A glutamate sat on a loop near the start of the target, with an aspartate beside it and a leucine-rich helix just beyond. The protein was a PerC family transcriptional regulator from Escherichia coli, and the binder was a 121-residue nanobody. Every structure and binding outcome here came from computation, and nothing was measured.

Target sequence: MSTQKRRLEAVEDLIALKLEVAGCWRRASARWLTVMGEADITDAQREWLLRRREYCMSQIMPPGKVNSEK

Starting nanobody: QVQLVESGGGSVQAGGSLRLSCAASGVTFSDYVVGWFRQAPGKQREFVAAIWPGTGKIYYADSVKGRFTITRDNAKNTMYLQMDSLKPEDTAVYYCNAASTDVDVPNFYYWGQGTQVTVSS

Numbering runs sequentially along each chain, without an antibody scheme. Each mutant was made from the best design so far, called the template, and compared with it. Mutations are always in the nanobody, whose binding loops are CDR1, CDR2 and CDR3.

The first mutant combined Trp52→Leu in CDR2 with Asp102→Glu and Val103→Asp in CDR3. The starting design had no reliable placement on the target, so the old residues had no known partners. The mutant was predicted to underperform the template, and it found no settled position either.

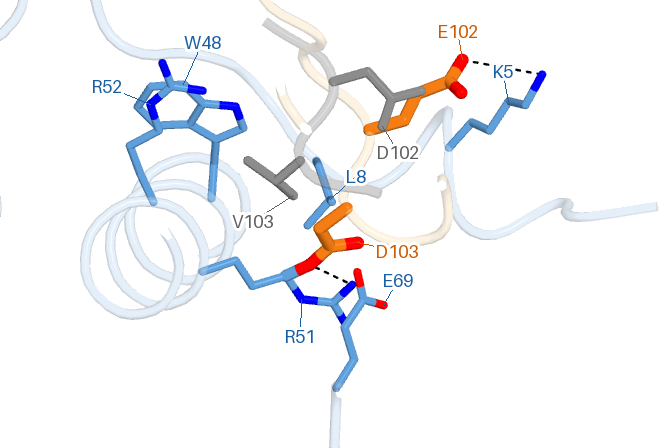
Val103→Asp and Asp102→Glu with target Trp48, Arg51 and Arg52, showing old side chains in gray, new ones in orange and target residues in blue. In every panel, a dashed line is a polar contact in that particular model; the discussion ignores those that don't recur across predictions.

Pro106→Glu and Tyr109→Asp put acids in CDR3, again at positions without established contacts. Their predicted effect on binding was unfavorable. The complex remained too uncertain to say why.

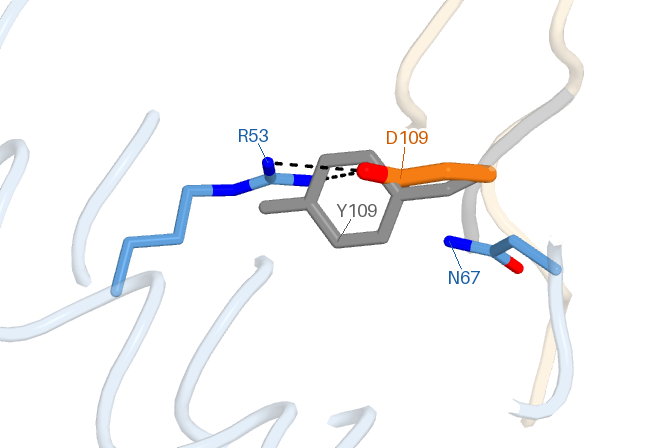
Tyr109→Asp with target Arg53 and Asn67, the old binder laid onto the new pose.

Lys57→Arg and Tyr59→Leu in CDR2 came next, alongside Asp102→Glu. Modelled affinity decreased, and no convincing arrangement emerged.

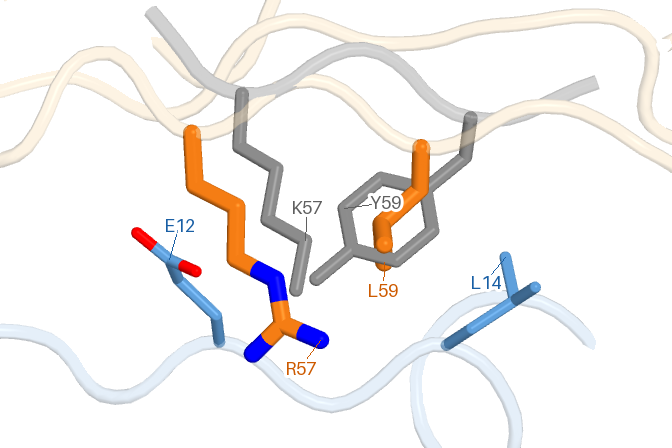
Tyr59→Leu and Lys57→Arg with target Glu12 and Leu14.

Trp52→Arg was paired with Ala99→Tyr and Phe108→Tyr in CDR3. The computed verdict was an impaired binder, still without a dependable docking position.

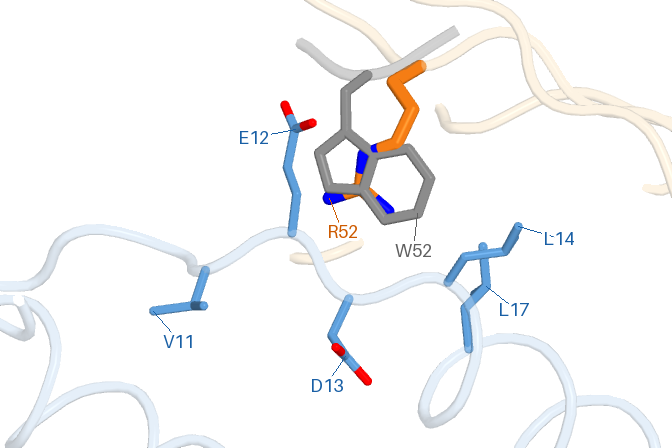
Trp52→Arg with target Glu12, Asp13, Leu14 and Leu17.

Val33→Leu in CDR1 and Trp52→His were then engineered into the starting design. They were predicted to loosen binding, with no trustworthy contacts to explain the loss.

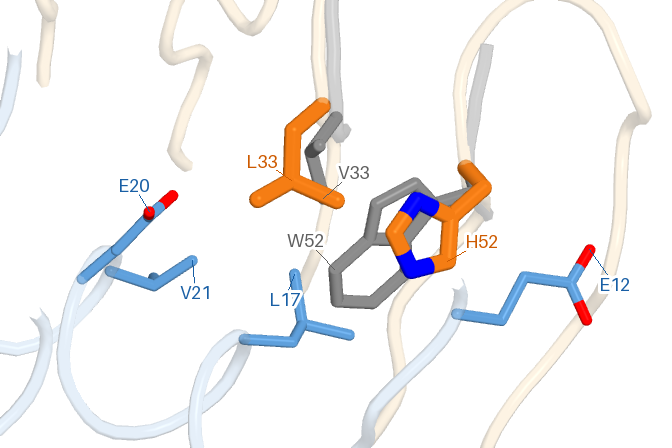
Trp52→His and Val33→Leu with target Glu12, Leu17 and Val21, the old binder laid onto the new pose.

Lys57→Arg returned with Phe108→Met, both at positions whose partners were still unknown. This mutant was predicted to outperform the template and replaced it. An interface could now be read: Met108 rested against target Tyr55, and Arg57 grazed target Glu12. Flexible methionine may have fitted the tyrosine ring better, though neither mutation was tested alone.

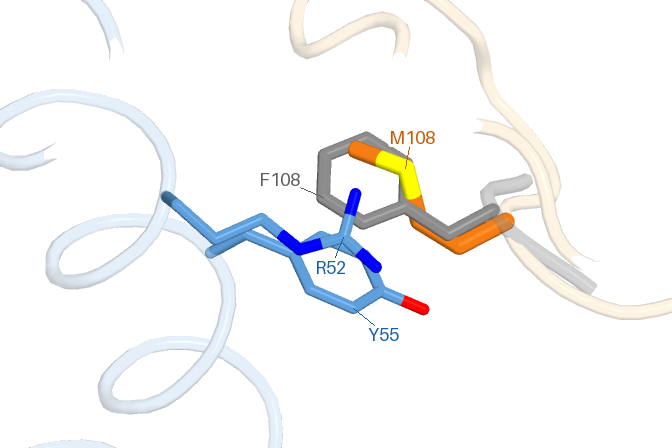
Phe108→Met with target Arg52 and Tyr55.

Trp52→Ile, Thr101→Ile and Tyr109→Asn followed. Trp52 had lain against target Glu12, Leu14 and Leu17. Thr101 had touched target Ala10 and made a backbone hydrogen bond to Trp48, while Tyr109 had covered target Leu17, Glu20 and Val21, hydrogen bonding to the glutamate. The computed effect was unfavorable, and the placement became uncertain again. Disturbing so much of the interface at once may have been the cause.

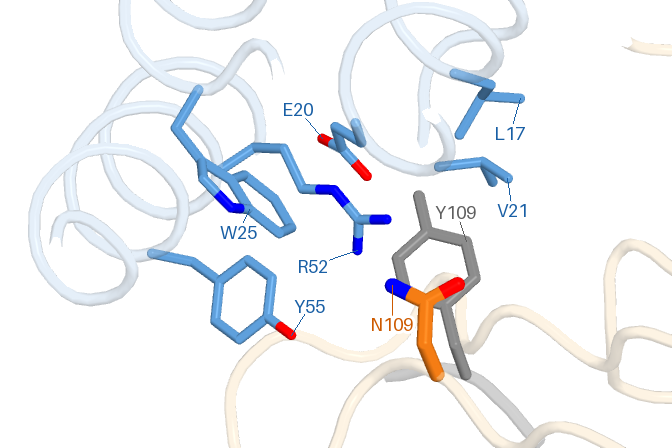
Tyr109→Asn with target Leu17, Glu20 and Val21.

Thr55→Asp in CDR2 and Ser100→Lys in CDR3 introduced charges. Thr55 had hydrogen bonded to target Glu12, and Ser100 had made a backbone hydrogen bond to target Arg52. Predicted affinity fell sharply, and the docking was no longer credible. Repulsion was a plausible reason, since an acid was placed beside a glutamate and a base beside an arginine.

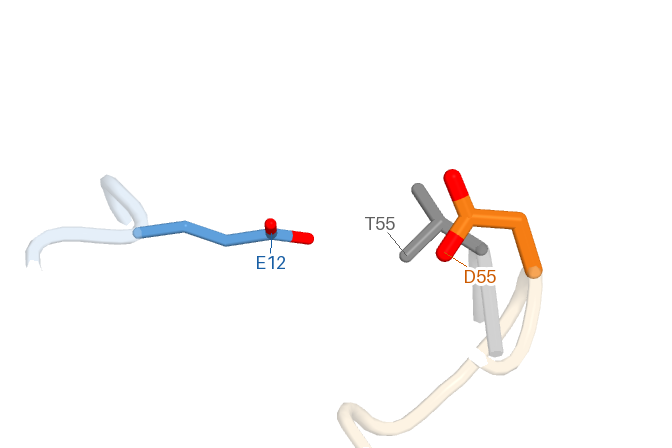
Thr55→Asp with target Glu12, the variant laid onto the earlier design's pose.

Ser100→Gly, Val103→Ile and Asp104→Ile altered the middle of CDR3. Besides the Ser100 backbone bond, this stretch had Val103 nestled against target Trp48, Arg51 and Arg52, and Asp104 in a salt bridge with Arg51. The model's verdict was a poorer binder with no stable placement. Removing the charge pair may have hurt, as may the extra flexibility of glycine.

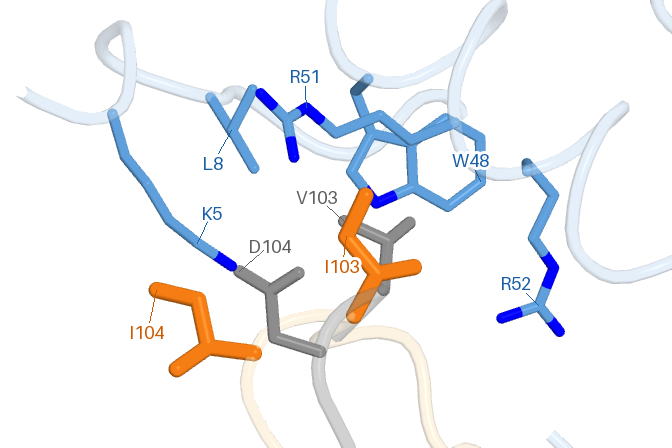
Val103→Ile and Asp104→Ile with target Trp48, Arg51 and Arg52.

Ser100→Thr, Val105→Ser and Tyr109→Asp were tried together. Ser100 had bonded to target Arg52, Val105 had no consistent partner, and Tyr109 had lain along the target helix at Glu20. The mutations were expected to loosen binding, and left the complex poorly defined. An aspartate near that glutamate may have been repelled, and both mutants carrying Asp109 fared worse.

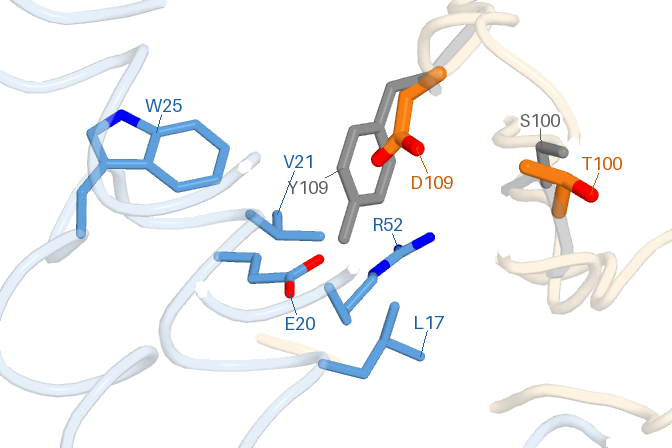
Tyr109→Asp and Ser100→Thr with target Glu20, Val21 and Arg52, the variant laid onto the earlier design's pose.

Trp52→Tyr, Met108→Pro and Tyr109→Asn changed the residues facing the target's Glu12 region, Tyr55 and Glu20, respectively. This mutant was predicted to outperform the template by a wide margin and took its place. Tyr52 stayed against target Glu12 and hydrogen bonded to the backbone of Asp13. Pro108 packed against target Trp25 as well as Tyr55, while Asn109 kept contact with Val21 only.

Elsewhere, Val33 reached target Leu17, Val103 exchanged target Arg52 for Leu8, and Val105 gained a backbone hydrogen bond to target Tyr55. Proline sits well against aromatic rings and may also have stiffened CDR3, but the credit belonged to the set. Asn109, after all, had also appeared in a losing mutant.

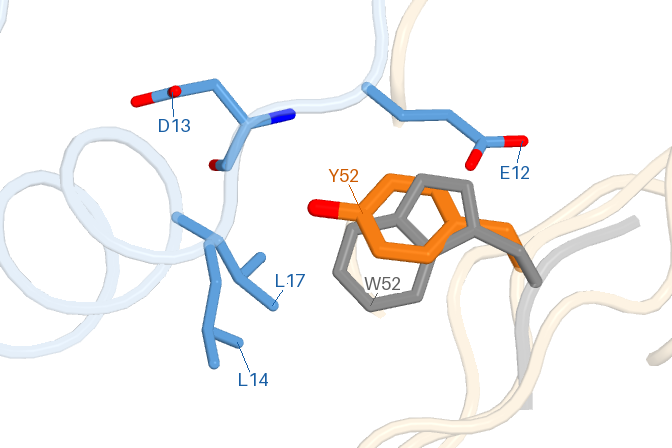
Trp52→Tyr with target Glu12, Asp13, Leu14 and Leu17.

Ala50→Met, Tyr52→Arg and Arg57→Lys all fell in CDR2. Ala50 had brushed target Leu17, Tyr52 had engaged target Glu12 and Asp13, and Arg57 had by now formed a salt bridge with Glu12. The predicted effect was strongly unfavorable, and no clear binding position survived. Even beside these target acids, arginine may have been a poor substitute for a ring, and methionine may have crowded the helix.

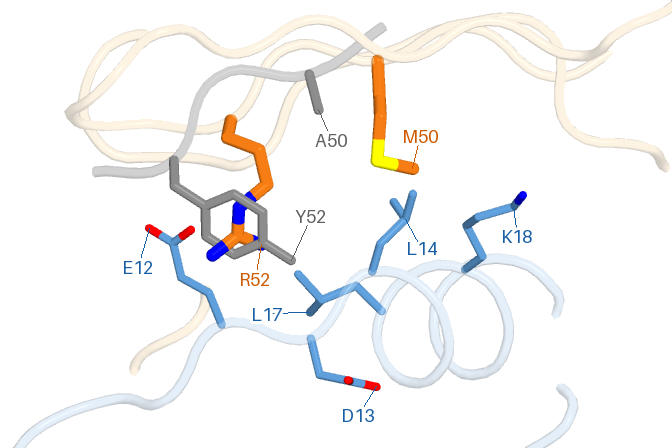
Tyr52→Arg and Ala50→Met with target Glu12, Asp13, Leu14 and Leu17.

Ala99→Leu, Asp102→Ser and Val105→Ala returned to CDR3. Ala99 had only just reached target Leu17. Asp102 and Val105 had made backbone hydrogen bonds to target Arg52 and Tyr55, respectively, with Val105 also leaning on the ring. Computed affinity increased, and this became the template. Leu99 packed against target Leu17 and Val21, while Asn109 lost touch with Val21. Both backbone bonds survived the smaller side chains, so better filling of the hydrophobic patch was a likely contributor.

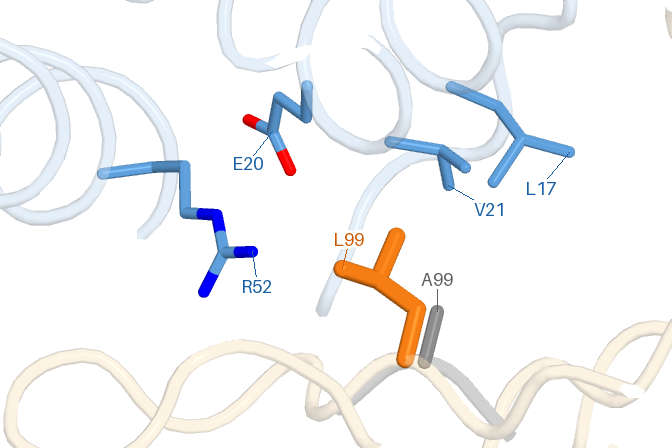
Ala99→Leu with target Leu17 and Val21.

Next came Gly56→Asn, Ser100→Thr and Asn107→Asp. Gly56 had no lasting contact, Ser100 had its backbone bond to target Arg52, and Asn107 had skimmed target Tyr55. The predicted verdict was an improved binder, and all three mutations were carried forward. The contacts were essentially unchanged and did not explain the gain. Thr100's earlier appearance in a losing mutant showed how hard it is to judge one mutation from a combination.

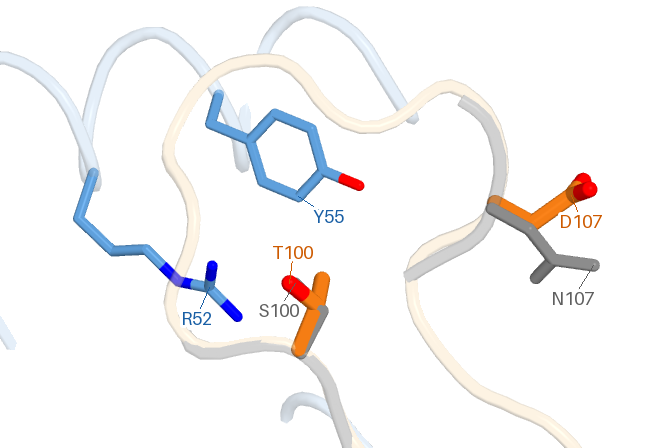
Ser100→Thr and Asn107→Asp with target Arg52 and Tyr55.

Ala50→Ser and Tyr52→Ser placed small polar residues in CDR2. Ala50 had lightly touched target Leu17, while Tyr52 had packed against target Glu12 and Leu17 and bonded to the Asp13 backbone. Together they were predicted to loosen binding greatly. Ser50 still grazed Leu17, but Ser52 retained only Glu12, and Tyr59 lost a hydrogen bond to that glutamate. Removing the ring probably left the target's leucine poorly covered.

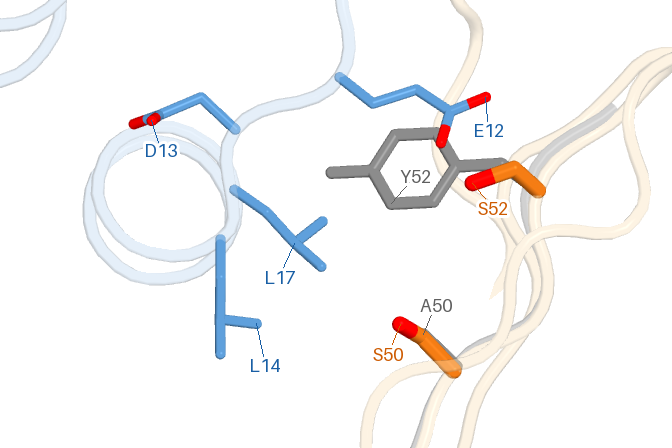
Tyr52→Ser and Ala50→Ser with target Glu12, Asp13 and Leu17.

Tyr52→Phe removed the hydroxyl from that same ring, and Asp107→Thr changed a residue at the edge of target Tyr55. The mutant was predicted to perform about like the template, which was retained. Thr107 remained peripheral, and Phe52 kept its packing against target Glu12 and Leu17, although the Asp13 bond and the Tyr59 bond to Glu12 both disappeared. Set beside the serine mutant, this suggested that the ring mattered more than those hydrogen bonds.

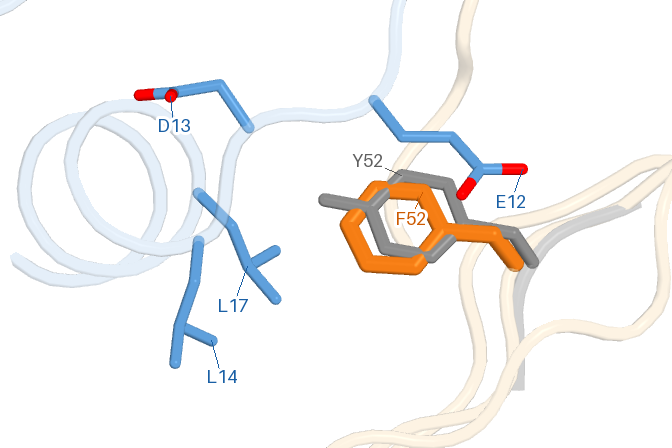
Tyr52→Phe with target Glu12, Asp13, Leu14 and Leu17.

Tyr59→Ile was combined with Ala105→Phe. Tyr59 had hydrogen bonded to target Glu12 and lain against Leu14, and Ala105 had made the backbone bond to target Tyr55. The computed effect was strongly unfavorable. Ile59 kept only Leu14, and Phe105 lost the backbone bond and scarcely met Tyr55, although Val103 gained contact with target Trp48. Since the Tyr59 hydrogen bond had just seemed dispensable, a bulky phenylalanine displacing CDR3 was a plausible cause, as was losing the ring at 59.

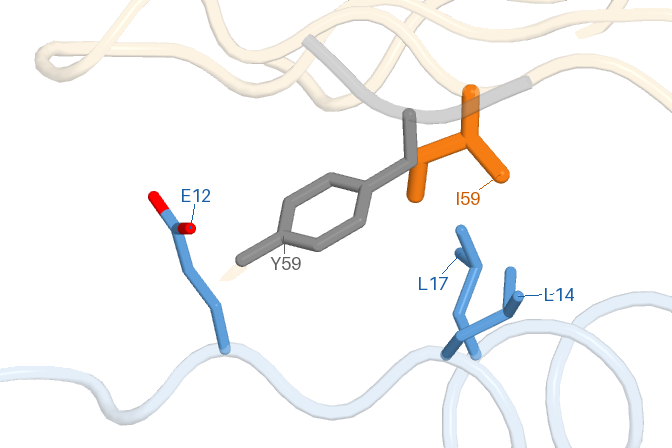
Tyr59→Ile with target Glu12, Leu14 and Leu17.

The best design overall was the template produced by Gly56→Asn, Ser100→Thr and Asn107→Asp. It also carried Trp52→Tyr, Lys57→Arg, Ala99→Leu, Asp102→Ser, Val105→Ala, Phe108→Pro and Tyr109→Asn. It was predicted to bind far better than the start, with a confidently modelled interface.

Final nanobody: QVQLVESGGGSVQAGGSLRLSCAASGVTFSDYVVGWFRQAPGKQREFVAAIYPGTNRIYYADSVKGRFTITRDNAKNTMYLQMDSLKPEDTAVYYCNALTTSVDAPDPNYWGQGTQVTVSS

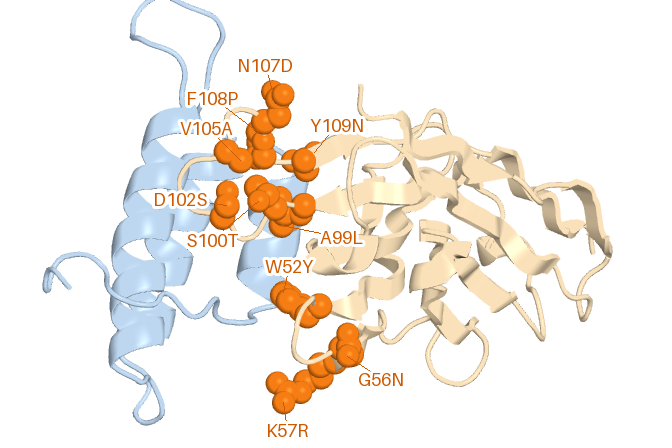
The final complex, with the target in pale blue, the binder in pale orange and side chains that differ from the start as orange spheres.

For this target, the predictions favored surrounding its Glu12 with hydrogen bond donors and a positive charge, supplied by binder Thr55, Tyr59 and Arg57. Next to them, binder position 52 did best with an aromatic ring, either tyrosine or phenylalanine. The target helix bearing Leu14, Leu17, Lys18 and Val21 favored largely hydrophobic cover from Val33, Leu99 and framework residues Phe37, Phe47 and Trp111, with Asn97 also against Val21.

Along the target's Trp48, Arg52 and Tyr55, the models favored backbone hydrogen bonds from small CDR3 residues at 100, 101, 102 and 105. Binder Val103 added packing against target Leu8 and Arg51, and Pro108 against target Trp25, Tyr55 and Gln59. With the caveat that every mutation was tested in company, the predictions argued against acids at binder positions 55 and 109, lysine at 100, bulk at 105, and giving up the ring at 52 or 59.